Designing a minibinder against GlcNAc-PI de-N-acetylase

The binder covers a patch of helices and loops on GlcNAc-PI de-N-acetylase from Thermoactinomycetaceae, where nonpolar side chains lie among polar groups and exposed backbone. It is a 63-residue minibinder that meets this surface with two helices.

Target sequence: MSRPVVFYAPHADDETLNMGITIAEHVAASRPTYVVLMTRGRLTSALQAINGEIYSGYWKGYHNPSFEGYEPLTKDTLAQARVTEFHHACTQLGVPRENQFVEYLDNPSKEETLEYDEAKAIIRKYIIMFPDADHYTLSYHDVHPDHAHVGQALLDLYNEGEINYYVRFIISMATRMQLESKGDPIPGGGWKDTPTDSTIQQKLINACRCYSAWAPLLGAYAIGYHSVAGQFEKLLDNPFHYLHQPNE

Starting binder sequence: LENYTAEEAKELMFETQERVEKLMDDIVENEDDGEEHAKDIKAFQAAVDYLLKLRAQYYELKQ

All structures and binding outcomes here are computed predictions, untested by experiment. Each variant is made from the best design so far, called the working design, and compared with it.

Are F to H at position 14, E to D at position 21 and D to N at position 25 together expected to enhance or reduce affinity? They are expected to reduce it greatly. In the working design, these first-helix residues touch target L43, V228 and the G230 backbone, respectively. The variant has no reliable placement on the target, and no single substitution can be blamed.

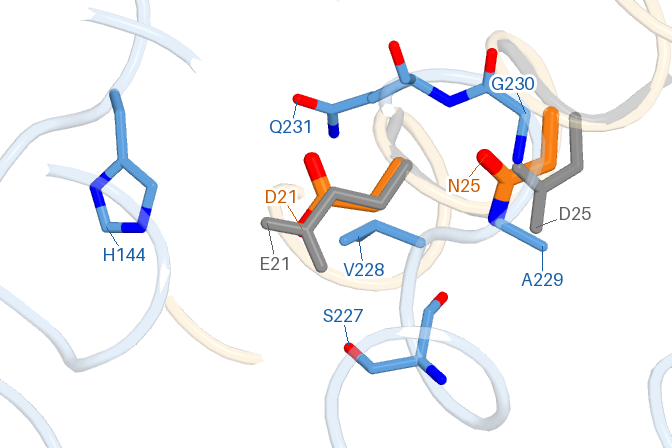
E to D at position 21 and D to N at position 25, overlaid on the earlier pose near target V228 and G230, with old side chains gray, new ones orange and target residues blue. In every panel, a dashed line is a polar contact in that particular model; only those that persist from model to model count as bonds in the text.

True or false: E to R at position 21 with D to E at position 49 strengthens predicted binding. False; it gets far weaker. Binder E21 rests against target V228, and binder D49 forms a salt bridge with target K182. Reversing one charge while extending the other leaves no convincing bound structure, and either could be responsible.

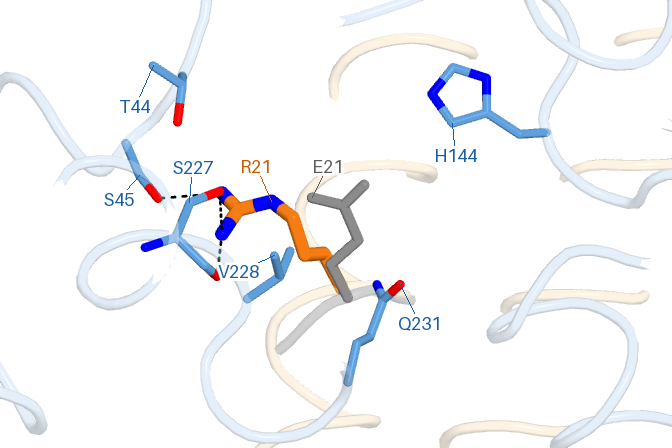
E to R at position 21, near target H144 and V228.

Does R to S at position 55 strengthen binding? No, predicted binding is much weaker. From the second helix, binder R55 hydrogen-bonds to the backbone of target D142 and lies against target P145. Serine is probably too short for either role, and the variant finds no dependable fit.

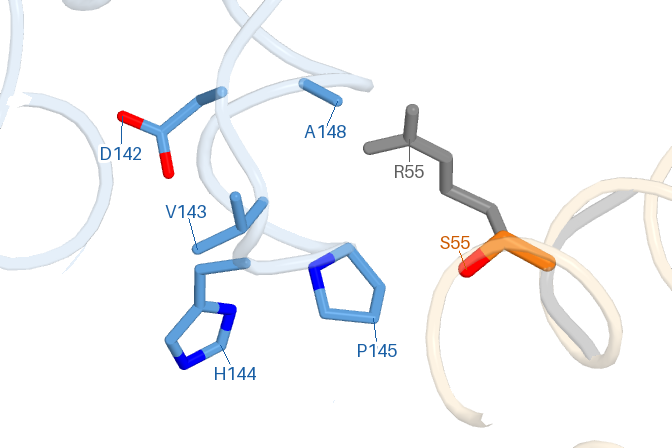
R to S at position 55, overlaid on the earlier pose near target D142 and P145.

Following K to S at position 10, V to L at position 48 and L to A at position 51, how does the binder compare with the working design? It is predicted to bind far worse. Binder K10 pairs with target E115, V48 contacts target V143 and Q178, and L51 covers target P145. Shortening two side chains may remove contact and enlarging the other may crowd it, but the variant's placement is too uncertain to tell.

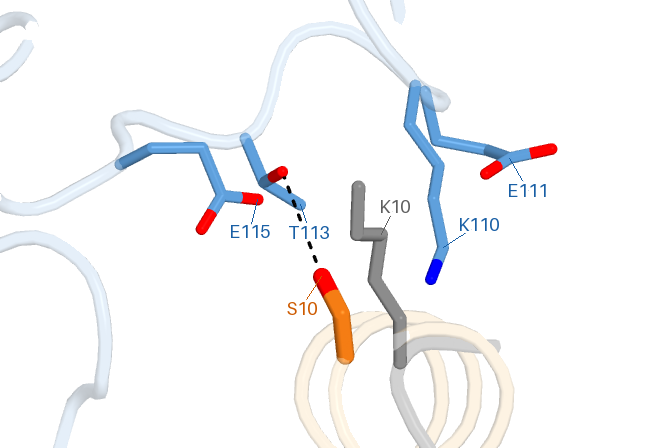
K to S at position 10, near target T113 and E115.

With D to R at position 49, is binding tightened or loosened? Greatly loosened, by prediction. Arginine puts a positive charge where binder D49 pairs with target K182, and no credible complex emerges. Losing that salt bridge may matter in this particular design, as may arginine's bulk.

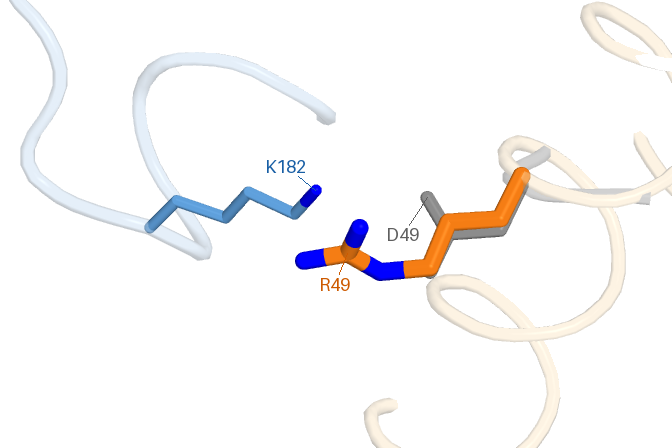
D to R at position 49, overlaid on the earlier pose beside target K182.

Is V to T at position 28 expected to enhance or reduce affinity? It is expected to reduce it. Both side chains sit against target G230, so lost contact is not the explanation. Threonine swaps a methyl for a hydroxyl, which may be costly to shield from water here.

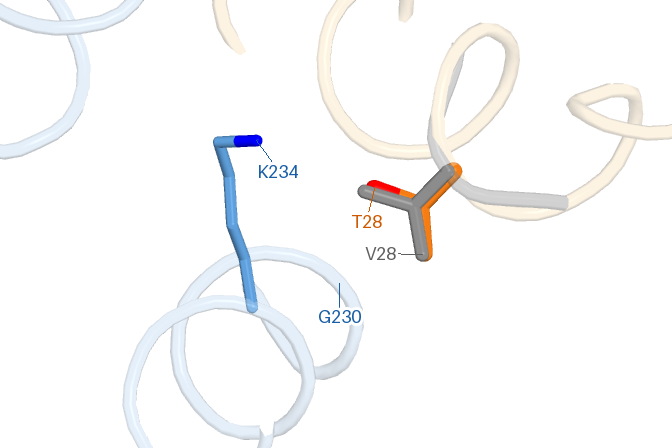
V to T at position 28, near target G230 and K234.

True or false: A to L at position 9 with E to Q at position 36 strengthens binding. True, predicted binding improves, and this becomes the working design. Neither position, one in each helix, holds a steady target contact before or after. Elsewhere, binder F14 gains contact with target T44, while binder K10 loses its salt bridge to target E115, and binder M13 and Q45 lose contact with target P145 and K182, respectively. These shifts do not explain the gain.

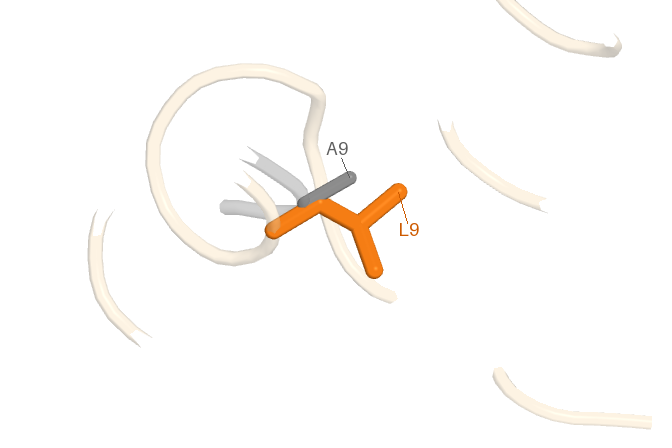
A to L at position 9, with no target residue near enough to draw.

Does I to L at position 27 with F to I at position 44 strengthen binding? No, modelled binding gets far weaker. Binder I27 and F44 converge from different helices on target M177, with F44 also meeting target Q178. Both replacements are nonpolar, yet the variant cannot be placed reliably, suggesting that shape matters at one or both positions.

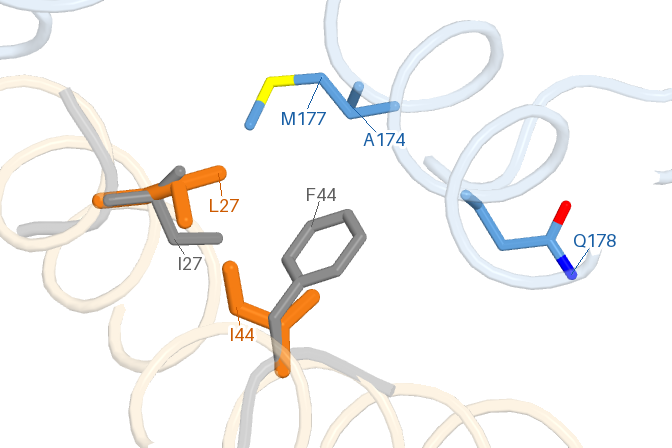
I to L at position 27 and F to I at position 44, overlaid on the earlier pose near target M177 and Q178.

Following Q to M at position 17, how does the binder compare with the working design? It is predicted to bind better, and the substitution is kept. Glutamine in this first-helix position touches target H144, whereas methionine reaches target P145 as well. Its flexible, nonpolar chain plausibly suits these two rings. Binder K10 and M13 also recover their lost contacts, while binder F14 leaves target T44.

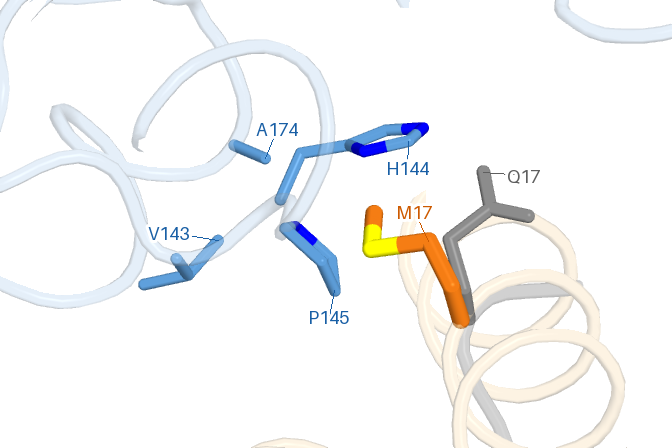
Q to M at position 17, near target H144 and P145.

With V to L at position 48 and R to L at position 55, is binding tightened or loosened? Sharply loosened, in the prediction. Binder R55 now hydrogen-bonds to the backbone of both target D142 and V143, which a leucine side chain cannot do. Leucine at binder position 48 might also crowd target V143, but there is no trustworthy bound structure to check.

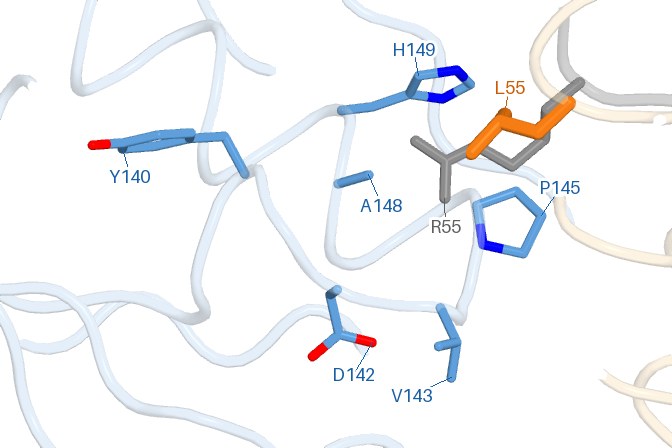
R to L at position 55, near target D142, V143 and P145.

Is D to Y at position 25 expected to enhance or reduce affinity? A large reduction is expected. Binder D25 lies against target V228 and hydrogen-bonds to the target's G230 backbone. Tyrosine trades both for contact with target A229, and binder V28 loses touch with target K234. The ring seems too bulky for this close approach to the backbone.

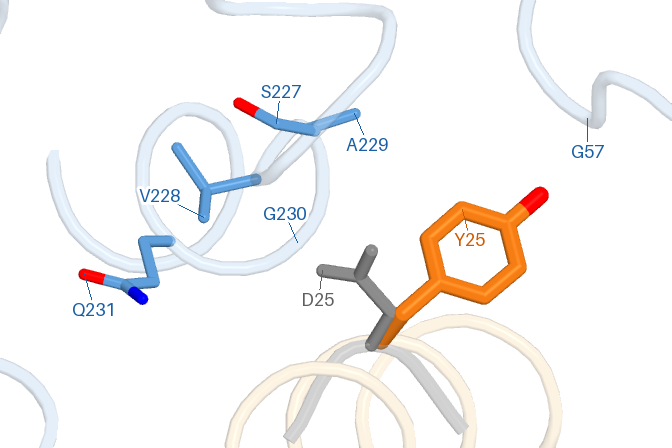
D to Y at position 25, near target V228, A229 and G230.

True or false: F to T at position 44 with V to Y at position 48 strengthens binding. False; computed binding is far weaker. These second-helix neighbours together cover target V143, M177 and Q178. Threonine could leave a gap and tyrosine could clash, though how the variant would sit is unclear.

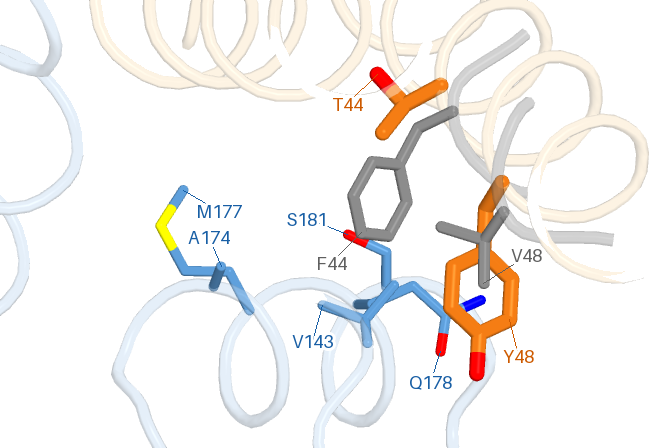
F to T at position 44 and V to Y at position 48, near target V143, M177 and Q178.

Does F to W at position 44 with R to E at position 55 strengthen binding? No, predicted binding falls steeply, with no dependable placement. Tryptophan adds bulk beside target M177, and glutamate cannot donate hydrogen bonds to the target backbone as arginine can. Either change could account for the loss.

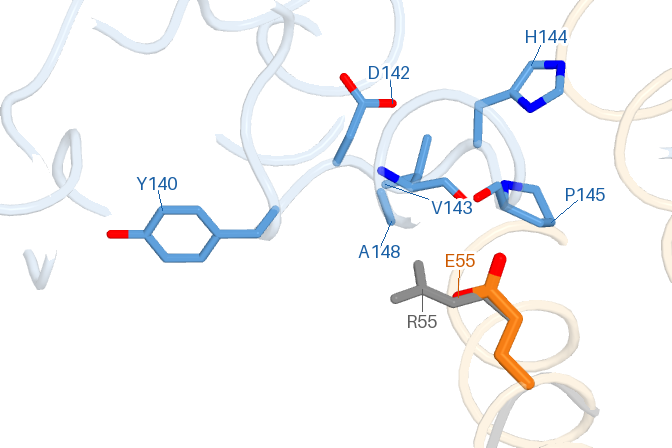
R to E at position 55, overlaid on the earlier pose near target D142 and V143.

Following E to P at position 2, D to N at position 25 and Y to K at position 59, how does the binder compare with the working design? It is predicted to bind better, and all three carry forward. Binder N25 keeps the contacts with target V228 and G230 and adds a hydrogen bond to the target's S227 backbone, plausibly because its amide can donate one. Binder position 2, in a loop, has no steady contact either way. Binder K59 gives up tyrosine's hydrogen bond and packing with target H149, and binder V28 loses target K234. The new bond may drive the gain, but no variant isolates it, and the same substitution belongs to the earlier unfavorable trio.

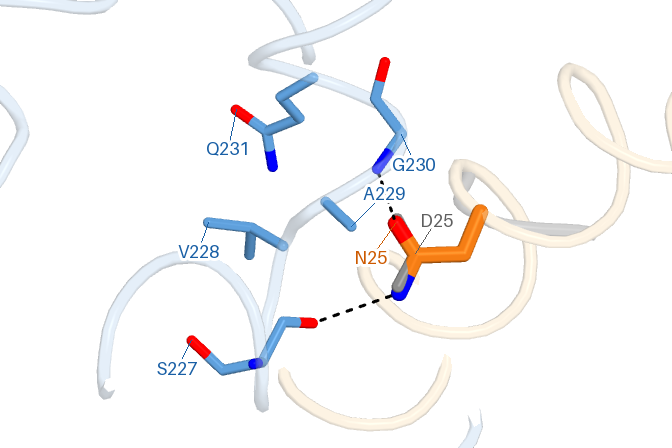
D to N at position 25, near target S227, V228 and G230.

With R to I at position 55, is binding tightened or loosened? Loosened, as modelled. Isoleucine still rests on target P145 but loses the backbone hydrogen bonds to target D142 and V143. Nonpolar contact appears to replace only part of what arginine provides.

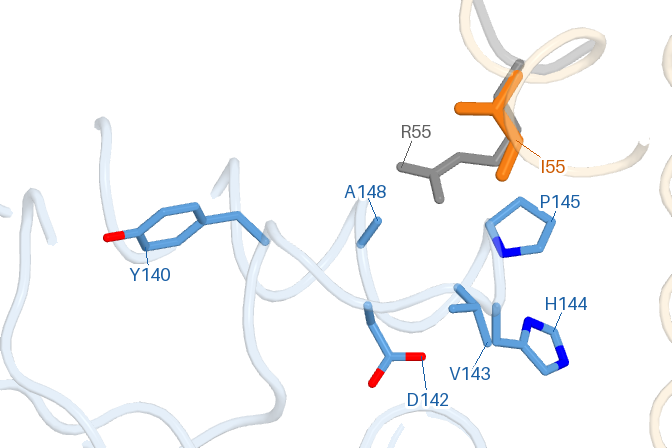
R to I at position 55, near target D142, V143 and P145.

Is E to N at position 18 expected to enhance or reduce affinity? It is expected to do neither, and the working design stays. Binder E18 hydrogen-bonds to the side chain and backbone of target S45, which the shorter asparagine only grazes. Those bonds may add little, perhaps because water can replace them.

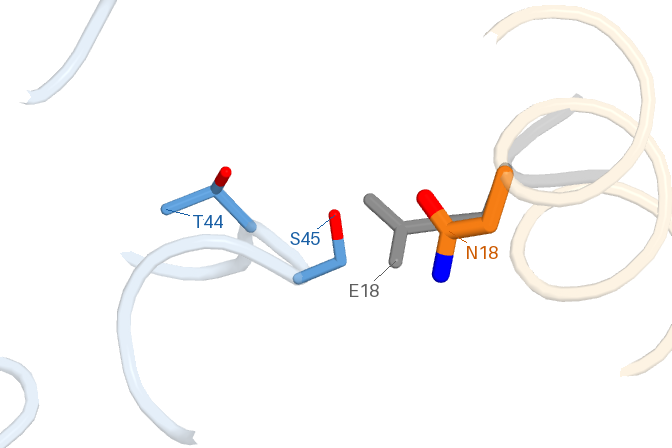
E to N at position 18, near target T44 and S45.

True or false: D to K at position 49 strengthens binding. False; predicted binding is essentially unchanged, and aspartate stays. Binder D49 by now only brushes target Q178 and K182, and lysine makes no lasting contact. With the salt bridge already gone, there may be less to lose than when arginine is placed here in the starting design.

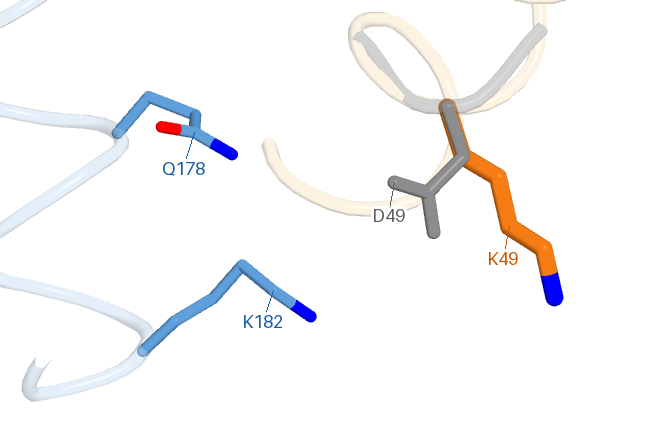
D to K at position 49, near target Q178 and K182.

The best design overall carries E to P at position 2, A to L at position 9, Q to M at position 17, D to N at position 25, E to Q at position 36 and Y to K at position 59. It is predicted to bind far better than the start, with a confidently modelled interface.

Final binder sequence: LPNYTAEELKELMFETMERVEKLMNDIVENEDDGEQHAKDIKAFQAAVDYLLKLRAQYKELKQ

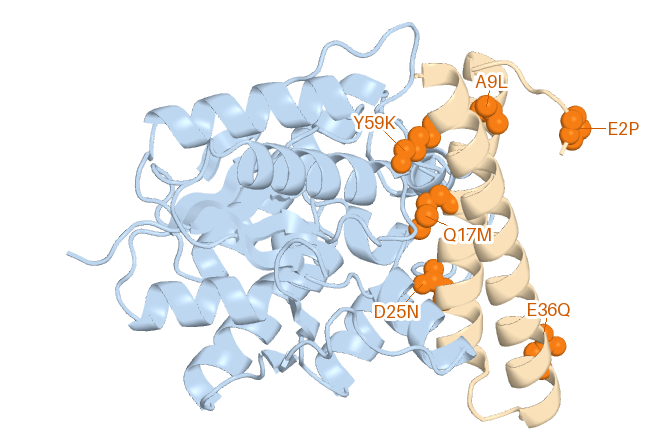
The whole final complex, with the target pale blue, the binder pale orange and side chains that differ from the start as orange spheres.

The predictions favor a nonpolar centre edged by hydrogen bonds to the target's backbone. Binder M13, M17, V48 and L51 cover the target loop from V143 to P145, with methionine preferred to glutamine at position 17. Binder M24, I27 and F44 gather around target M177. At the edges, the favored residues are arginine at position 55 for the backbone of target D142 and V143, a compact polar residue such as asparagine at position 25 for that of target S227 and G230, and valine at position 28. Binder positions 18 and 49 look more tolerant in the final design. The predictions argue against replacing binder R55, putting a large ring at position 25 or a hydroxyl at position 28, and, on the evidence of combined substitutions only, altering positions 21, 27, 44 and 48.